User: The target is the transcription regulator PadR N-terminal domain-containing protein.

Target sequence: MGNSKLYRGSLHTIILKLLEEHGKMYGYEITQKVKEITKGELNITEGALYPALHKLEAEELLDVEIAKVENRLRKYYKLTEKGSIETESKLKELEEYIRNMHTLVNAKWSI

Starting nanobody, numbered sequentially: EVQLVESGGGLVQAGGSLRLSCVASGITIKDGFIAWYRQPPGNERDWVATIFGTTTLYADSVKGRFTVSRDNAKNTLYLQMNSLEPEDTATYYCWDEYREIWGQGTLVTVSS

Modelled complex:
């Protein structure tokens, strides 16, 4: 996790969401896209990213494809079918969490 | 700071052998996706060999002649080049895909 402790527990979900939305990506693309989307507020380090990718791969949520792009060999990650199902589940859980926290933060407490 | 430093290049006769080294600092090569590339004079950089985990991959032009390996204790990647041909003449670079960094290169010249 880069700059916020609040994002630390969501790294796996962030990776899965990006891969669902963009298809296959290599690791550097993932870090740049997160940085772009969050306007620099979240900078995923290589030390956090690659252990997370390896764990998701070991859980069979990601597949790996080796391809040559711009005269460089790249290791691409993409969702498996299991990974797509898990992504939907994790996003639903996250949306419920956000909705509940939004309600709690904005609630006016009754006596 | 991450750095990759190549060494072991030089002038060699056709049919000879060389071993190139790439010493890494700031990263652990055991867990990396690290590769050798080469740039022949006047040409673009071409992929040569890659090692990641227990997997090694080679370009067709070097299969059977080149071997990529690593020494985790020294944090060093090697390229053993055998049966060298004049067409192998190039600057050889070490590259870390995860961080998008290159070494400075080491020149290999194979004379006929």
């Amino acid at each position: 996790m880069g700059n916020s402790k609040l994002y630390r527990g969501s790294l796996h979900t962030i990776i899965l969401k990006l891969l669902e939305e963009h298809g296959k990506m290599y690791g550097y693309e993932i870090t740049q896209k997160v940085k772009e989307i969050t306007k620099g507020e979240l900078n995923i380090t290589e030390g956090a990213l690659y252990p997370a990718l390896h764990k998701l791969e070991a859980e069979e949520l990601l597949d790996v494809e080796i391809a040559k792009v711009e005269n460089r060999l790249r290791k691409y990650y993409k969702l498996t079918e299991k990974g797509s199902i898990e992504t939907e589940s994790k996003l639903k859980e996250l949306e419920e969490y956000i909705r509940n926290m939004h309600t709690l933060v904005n609630a006016k407490w009754s006596i | 700071e991450v750095q990759l430093v190549e060494s072991g290049g030089g002038l060699v006769q056709a049919g000879g052998s060389l071993r190139l080294s790439c010493v890494a600092s700031g990263i652990t090569i055991k867990d990396g996706f690290i590769a050798w590339y080469r740039q022949p004079p006047g040409n673009e950089r071409d992929w040569v060999a890659t090692i990641f985990g227990t997997t090694t991959l080679y370009a067709d032009s070097v299969k059977g002649r080149f071997t990529v390996s690593r020494d985790n204790a020294k944090n060093t990647l090697y390229l053993q080049m055998n049966s060298l041909e004049p067409e192998d003449t190039a600057t050889y670079y070490c590259w870390d895909e995860y961080r998008e960094i290159w070494g400075q290169g080491t020149l290999v010249t194979v004379s006929s």

Model: Every structure and binding effect here is computed by a model, not measured.

User: What does the first trial, F33W/W95Q, do to the nanobody?

Model: The calculation strongly disfavors it and finds no reliable pose. In the starting binder, CDR1 Phe33 rests against target Ile66, Leu73 and Lys75, and CDR3 Trp95 against target Arg72 and Arg74. Added bulk at 33 or the lost ring at 95 could be responsible.

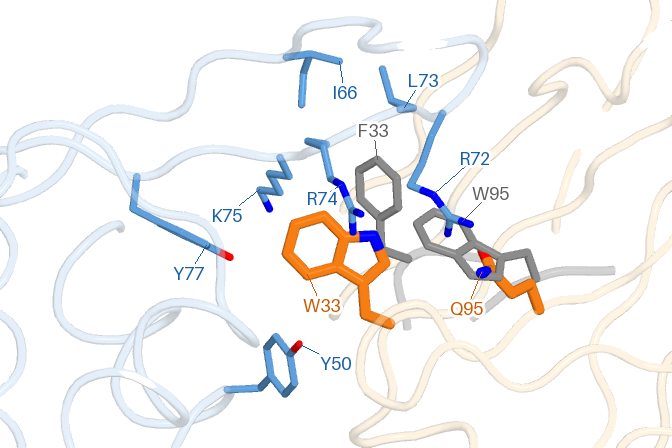
F33W/W95Q near target Ile66, Arg72, Arg74 and Lys75, with old side chains gray, new ones orange and target residues blue. Only one of the repeated predictions is pictured each time, with dashes for its possible hydrogen bonds; only those that persist from model to model count as bonds in the text.

User: And F52D/Y98E?

Model: This is expected to enhance affinity and becomes the running best. In CDR2, Asp52 trades phenylalanine's contact with target Ile66 for a salt bridge to target Lys75. In CDR3, Glu98 keeps tyrosine's contacts with target Tyr50 and His54, adding a backbone hydrogen bond to Tyr50. Either substitution may contribute.

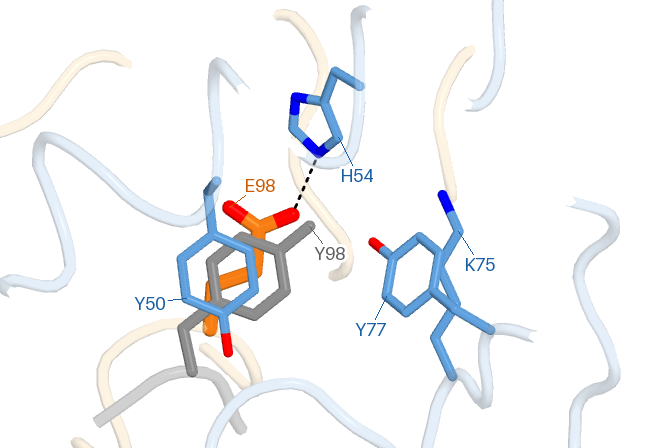
Y98E beside target Tyr50 and His54.

User: What about D31H/R99K?

Model: The model rates it less likely to bind. In CDR1, Asp31 only grazes target His54, whereas His31 meets target Tyr50 and Pro51. In CDR3, Lys99 stays against target Glu46 and adds a salt bridge. These contacts don't explain the decline.

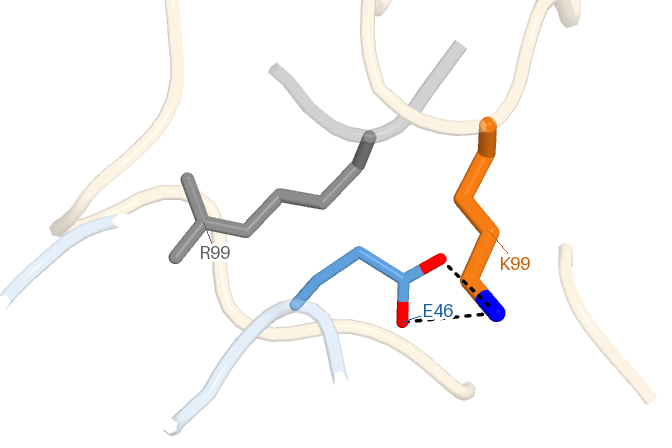
R99K beside target Glu46.

User: How does F33L/E100D fare?

Model: It is predicted to stabilize the complex, and both substitutions are carried forward. The smaller Leu33 still touches target Ile66 and Lys75, but not Leu73. CDR3 Asp100 leaves target Tyr28 while keeping salt bridges to target Arg72 and Arg74. Binder Glu97 gains a backbone hydrogen bond to Arg74, while framework Arg45 loses one to target Asn71. Shorter side chains may let the loops settle better.

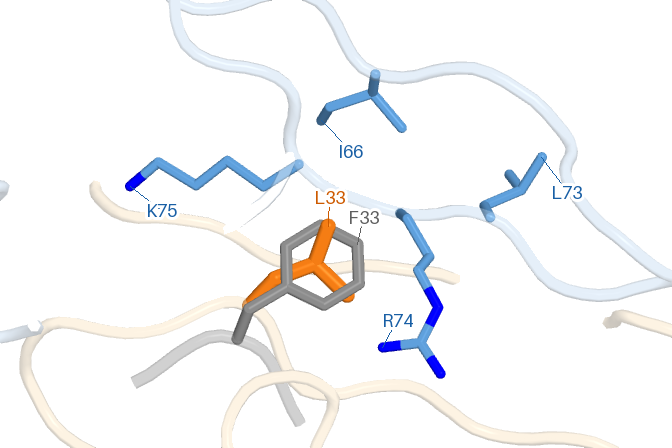
F33L among target Ile66, Leu73 and Lys75.

User: What happens with G53T/L57I/E98Y?

Model: The calculation favors it, making it the running best. The pose shifts, and the restored Tyr98 now nestles against target Gly27, Tyr28, Thr31, Glu46 and Tyr50, hydrogen bonding to Thr31. In CDR2, Thr53 hydrogen bonds to target His54, where glycine had no steady contact, and Ile57 retains leucine's contact with target Ile66. Binder Thr54 gains a hydrogen bond to target Glu57, though binder Glu97 loses its salt bridge to target Arg74. No single substitution can take the credit.

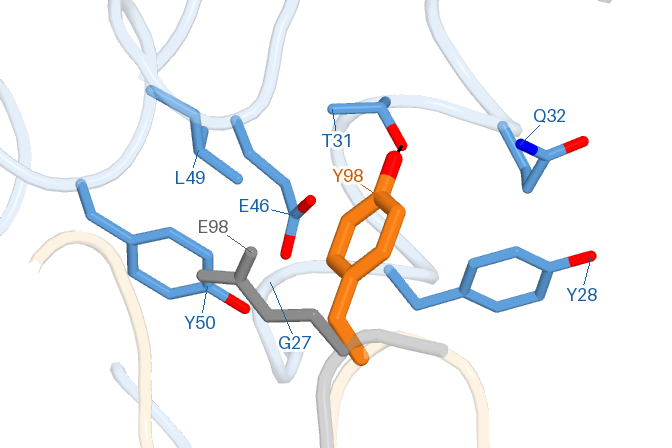
E98Y near target Tyr28, Thr31 and Tyr50, with the old binder laid onto the new pose.

User: And T53S/D100Y?

Model: Predicted affinity drops sharply, and the pose becomes uncertain. Serine keeps a hydroxyl that might reach target His54, but tyrosine cannot replace Asp100's salt bridges to target Arg72 and Arg74. The lost charge is the likelier cause.

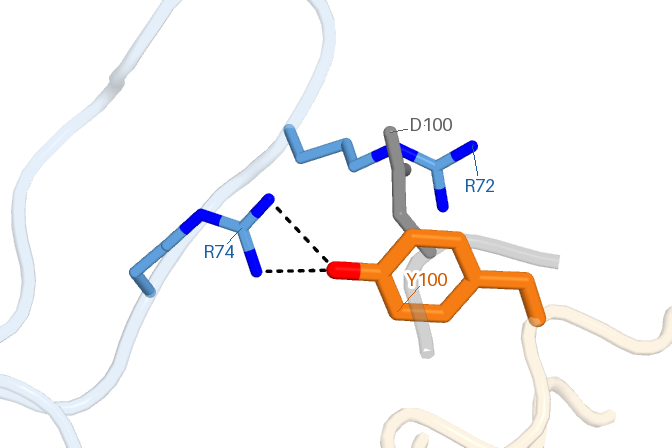
D100Y beside target Arg72 and Arg74.

User: What does Y98A/D100E do?

Model: It is predicted to destabilize the complex greatly. Ala98 touches only target Glu46 and Tyr50, and binder Thr54 loses target Glu57. Glu100 preserves the arginine salt bridges and reaches target Tyr28, so the missing ring at 98 probably matters more.

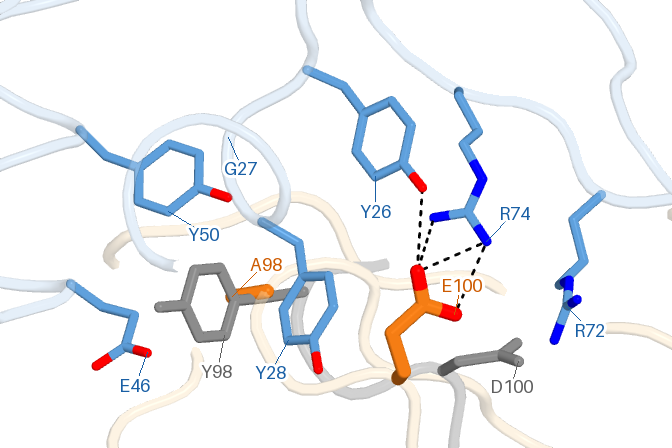
Y98A/D100E near target Tyr28, Tyr50, Arg72 and Arg74.

User: How about T53G/Y98D?

Model: By the model, it is much less likely to bind, with no dependable pose. Glycine removes the side chain that bonds to target His54. Aspartate lacks Tyr98's broad surface and may bring a negative charge near target Glu46.

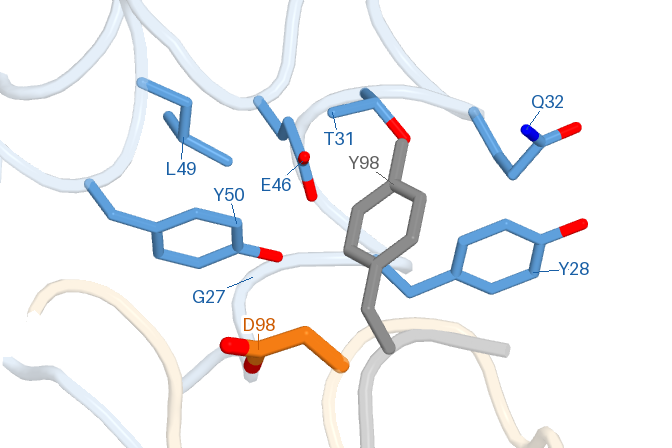
Y98D near target Tyr28, Thr31, Glu46 and Tyr50.

User: And D31R/Y98R?

Model: These are heavily disfavored by the calculation. The pose shifts, and binder position 31 moves from target Tyr50 to His54. Of tyrosine's partners, Arg98 keeps only target Tyr50, while binder Thr53 and Thr54 lose packing against His54. A long, flexible side chain seems a poor stand-in for the ring.

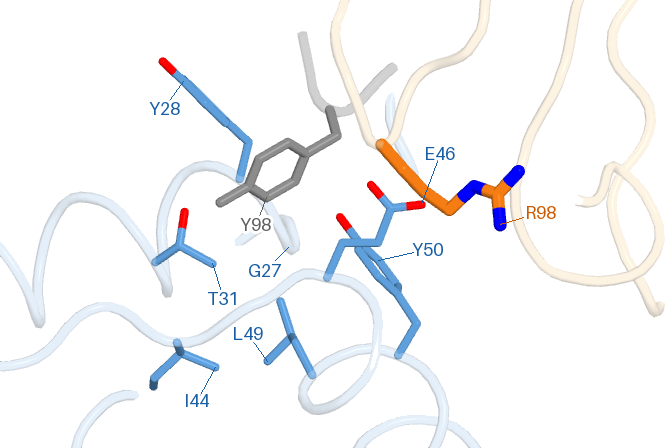
Y98R near target Tyr28, Glu46 and Tyr50.

User: What comes of W95Y/Y98Q?

Model: A large loss of affinity is expected, and the model cannot place the binder with confidence. Tyrosine offers target Arg72 and Arg74 a smaller face than Trp95 does, and Gln98 has no ring to lay against target Tyr28 and Tyr50. Either could matter.

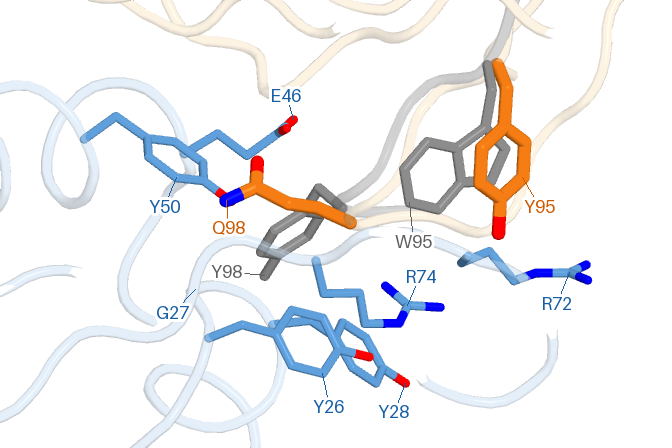
W95Y/Y98Q laid onto the earlier pose, near target Tyr50, Arg72 and Arg74.

User: What about L33F/D52E/E97Y?

Model: The model predicts a far less stable complex, without a trustworthy pose. In the running best, Leu33 touches target Lys75, Asp52 links target His54 and Lys75, and Glu97 contacts target Tyr26, Arg74 and the Lys75 backbone. All the replacements are larger and may crowd this area.

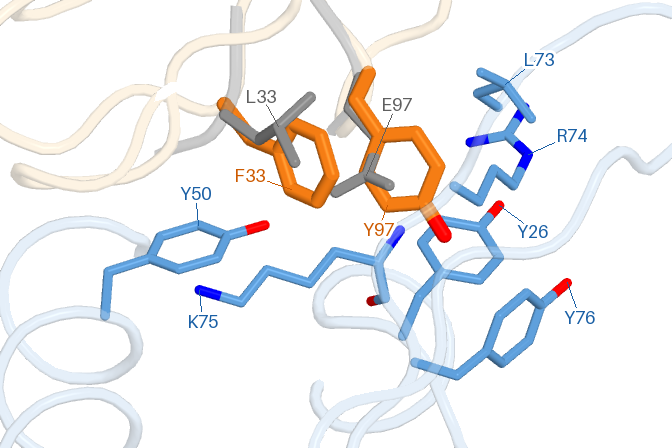
L33F/E97Y laid onto the earlier pose, near target Tyr26, Arg74 and Lys75.

User: And T28N/L33F/Y98E?

Model: This is expected to reduce affinity substantially. CDR1 position 28 makes no steady contact either way, and Phe33 adds target Ile66. The pose shifts as Glu98 returns to target Tyr50 and His54, while binder Thr53 and Thr54 lose packing against His54. Glu98 belonged to an earlier improvement, so its value apparently depends on its neighbors.

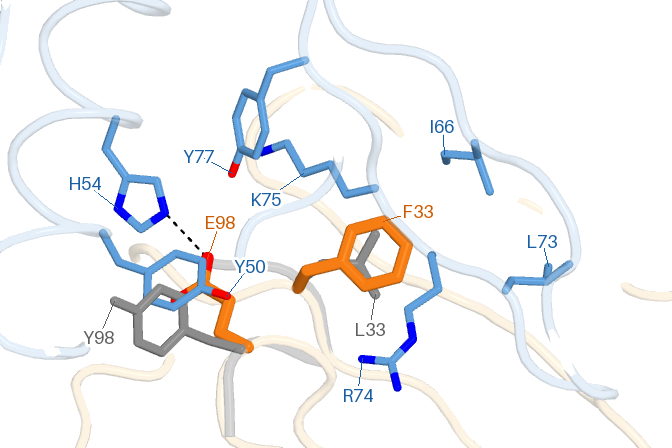
L33F/Y98E near target Tyr50, His54 and Ile66, with the old binder laid onto the new pose.

User: How does T54G/I57L/D100E do?

Model: Binding becomes far less likely, by the model. Gly54 gives up threonine's hydrogen bonds to target Glu57 and Lys75, and binder Thr55 also loses Lys75. Leu57 only brushes target Ile66, and Glu100 pairs with target Arg74 but not Arg72. Tyr98 alone evidently cannot offset these losses.

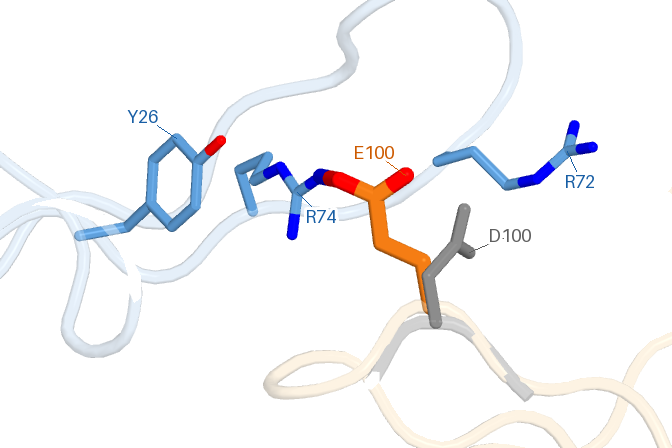
D100E near target Arg72 and Arg74.

User: What about L33M/T53D/I57M?

Model: The calculation disfavors it. Met33 touches target Arg74 as well as Lys75, and Met57 still meets target Ile66. Asp53 stays against target His54 but loses the hydrogen bond, and binder Thr55 loses packing against Lys75, which may explain the decline.

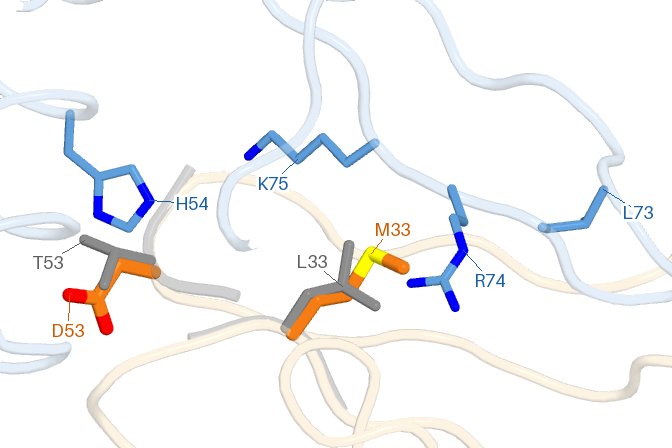
L33M/T53D near target His54, Arg74 and Lys75.

User: And D52N/E97Y?

Model: Severe destabilization is predicted, with no convincing pose. Asparagine cannot form Asp52's salt bridge to target Lys75, and Tyr97 replaces an acid beside target Arg74 with a bulky ring. Losing negative charge probably suits this basic strand poorly.

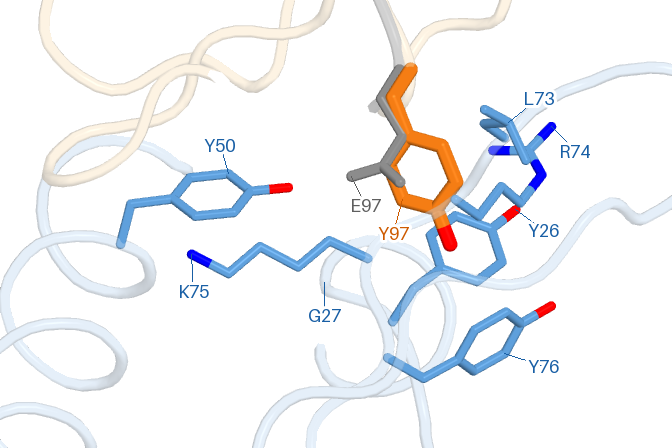
E97Y laid onto the earlier pose, near target Tyr26, Arg74 and Lys75.

User: What does L33Q/Y98R do?

Model: It is expected to reduce affinity steeply, and the binder's placement is unresolved. Gln33 puts a polar group where leucine leans on target Lys75, and Arg98 again removes the ring lying against target Tyr28 and Tyr50. Their effects can't be separated.

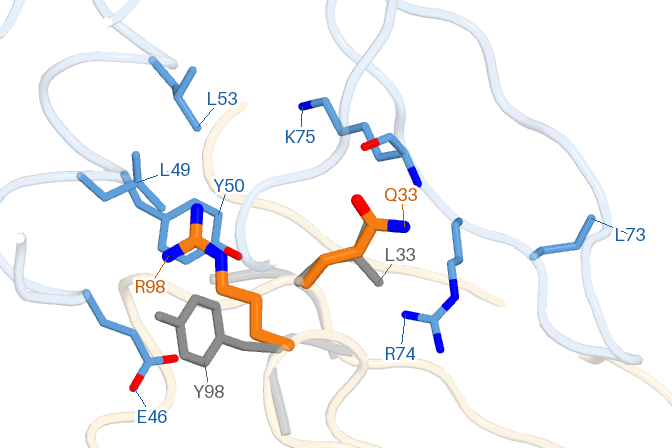
L33Q/Y98R laid onto the earlier pose, near target Glu46, Tyr50 and Lys75.

User: And D31S/T53S?

Model: Predicted affinity is essentially unchanged, so the running best stays. Ser31 touches target Glu46 instead of Tyr50, and Ser53 still contacts target His54 without the hydrogen bond. That bond thus seems dispensable here, and Tyr100 looks the likelier problem in T53S/D100Y.

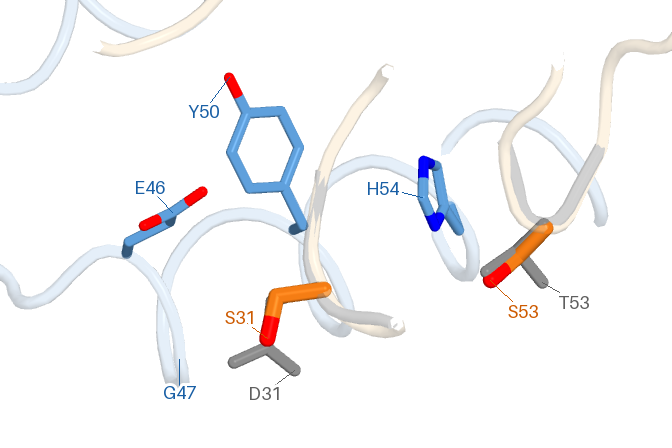
D31S/T53S near target Glu46, Tyr50 and His54.

User: Which design is best overall?

Model: The one carrying F33L/F52D/G53T/L57I/E100D, with Tyr98 restored. The calculation favors it greatly over the start and models its interface confidently.

Final sequence: EVQLVESGGGLVQAGGSLRLSCVASGITIKDGLIAWYRQPPGNERDWVATIDTTTTIYADSVKGRFTVSRDNAKNTLYLQMNSLEPEDTATYYCWDEYRDIWGQGTLVTVSS

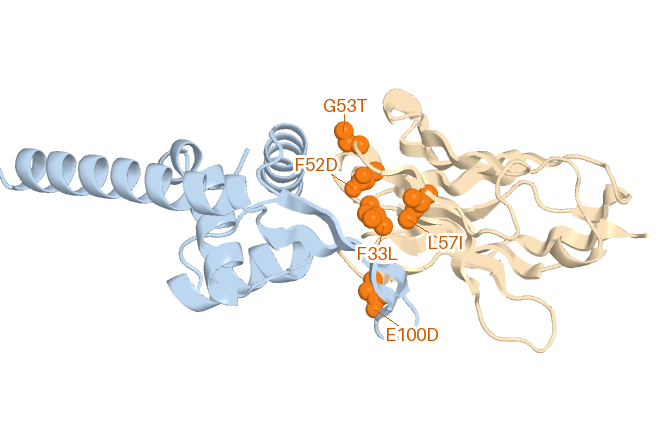
The final complex, with the target pale blue, the binder pale orange and side chains that differ from the start as orange spheres.

User: What does this target want from a binder?

Model: The predictions favor acids facing its basic strand: binder Asp52 at target Lys75, Asp100 at Arg72 and Arg74, and Glu97 near Arg74. They favor binder Trp95 against those arginines and, in the final pose, Tyr98 against the helical surface around target Tyr28, Thr31 and Tyr50.

Small hydroxyl side chains at binder positions 53 to 55 suit target His54, Glu57 and Lys75. Medium aliphatic ones suit position 33, beside Lys75, and 57, beside Ile66.

Since substitutions always came in groups, these preferences are inferences. They argue against removing those acids, replacing Trp95 or Tyr98, putting glycine at 54, or enlarging position 33.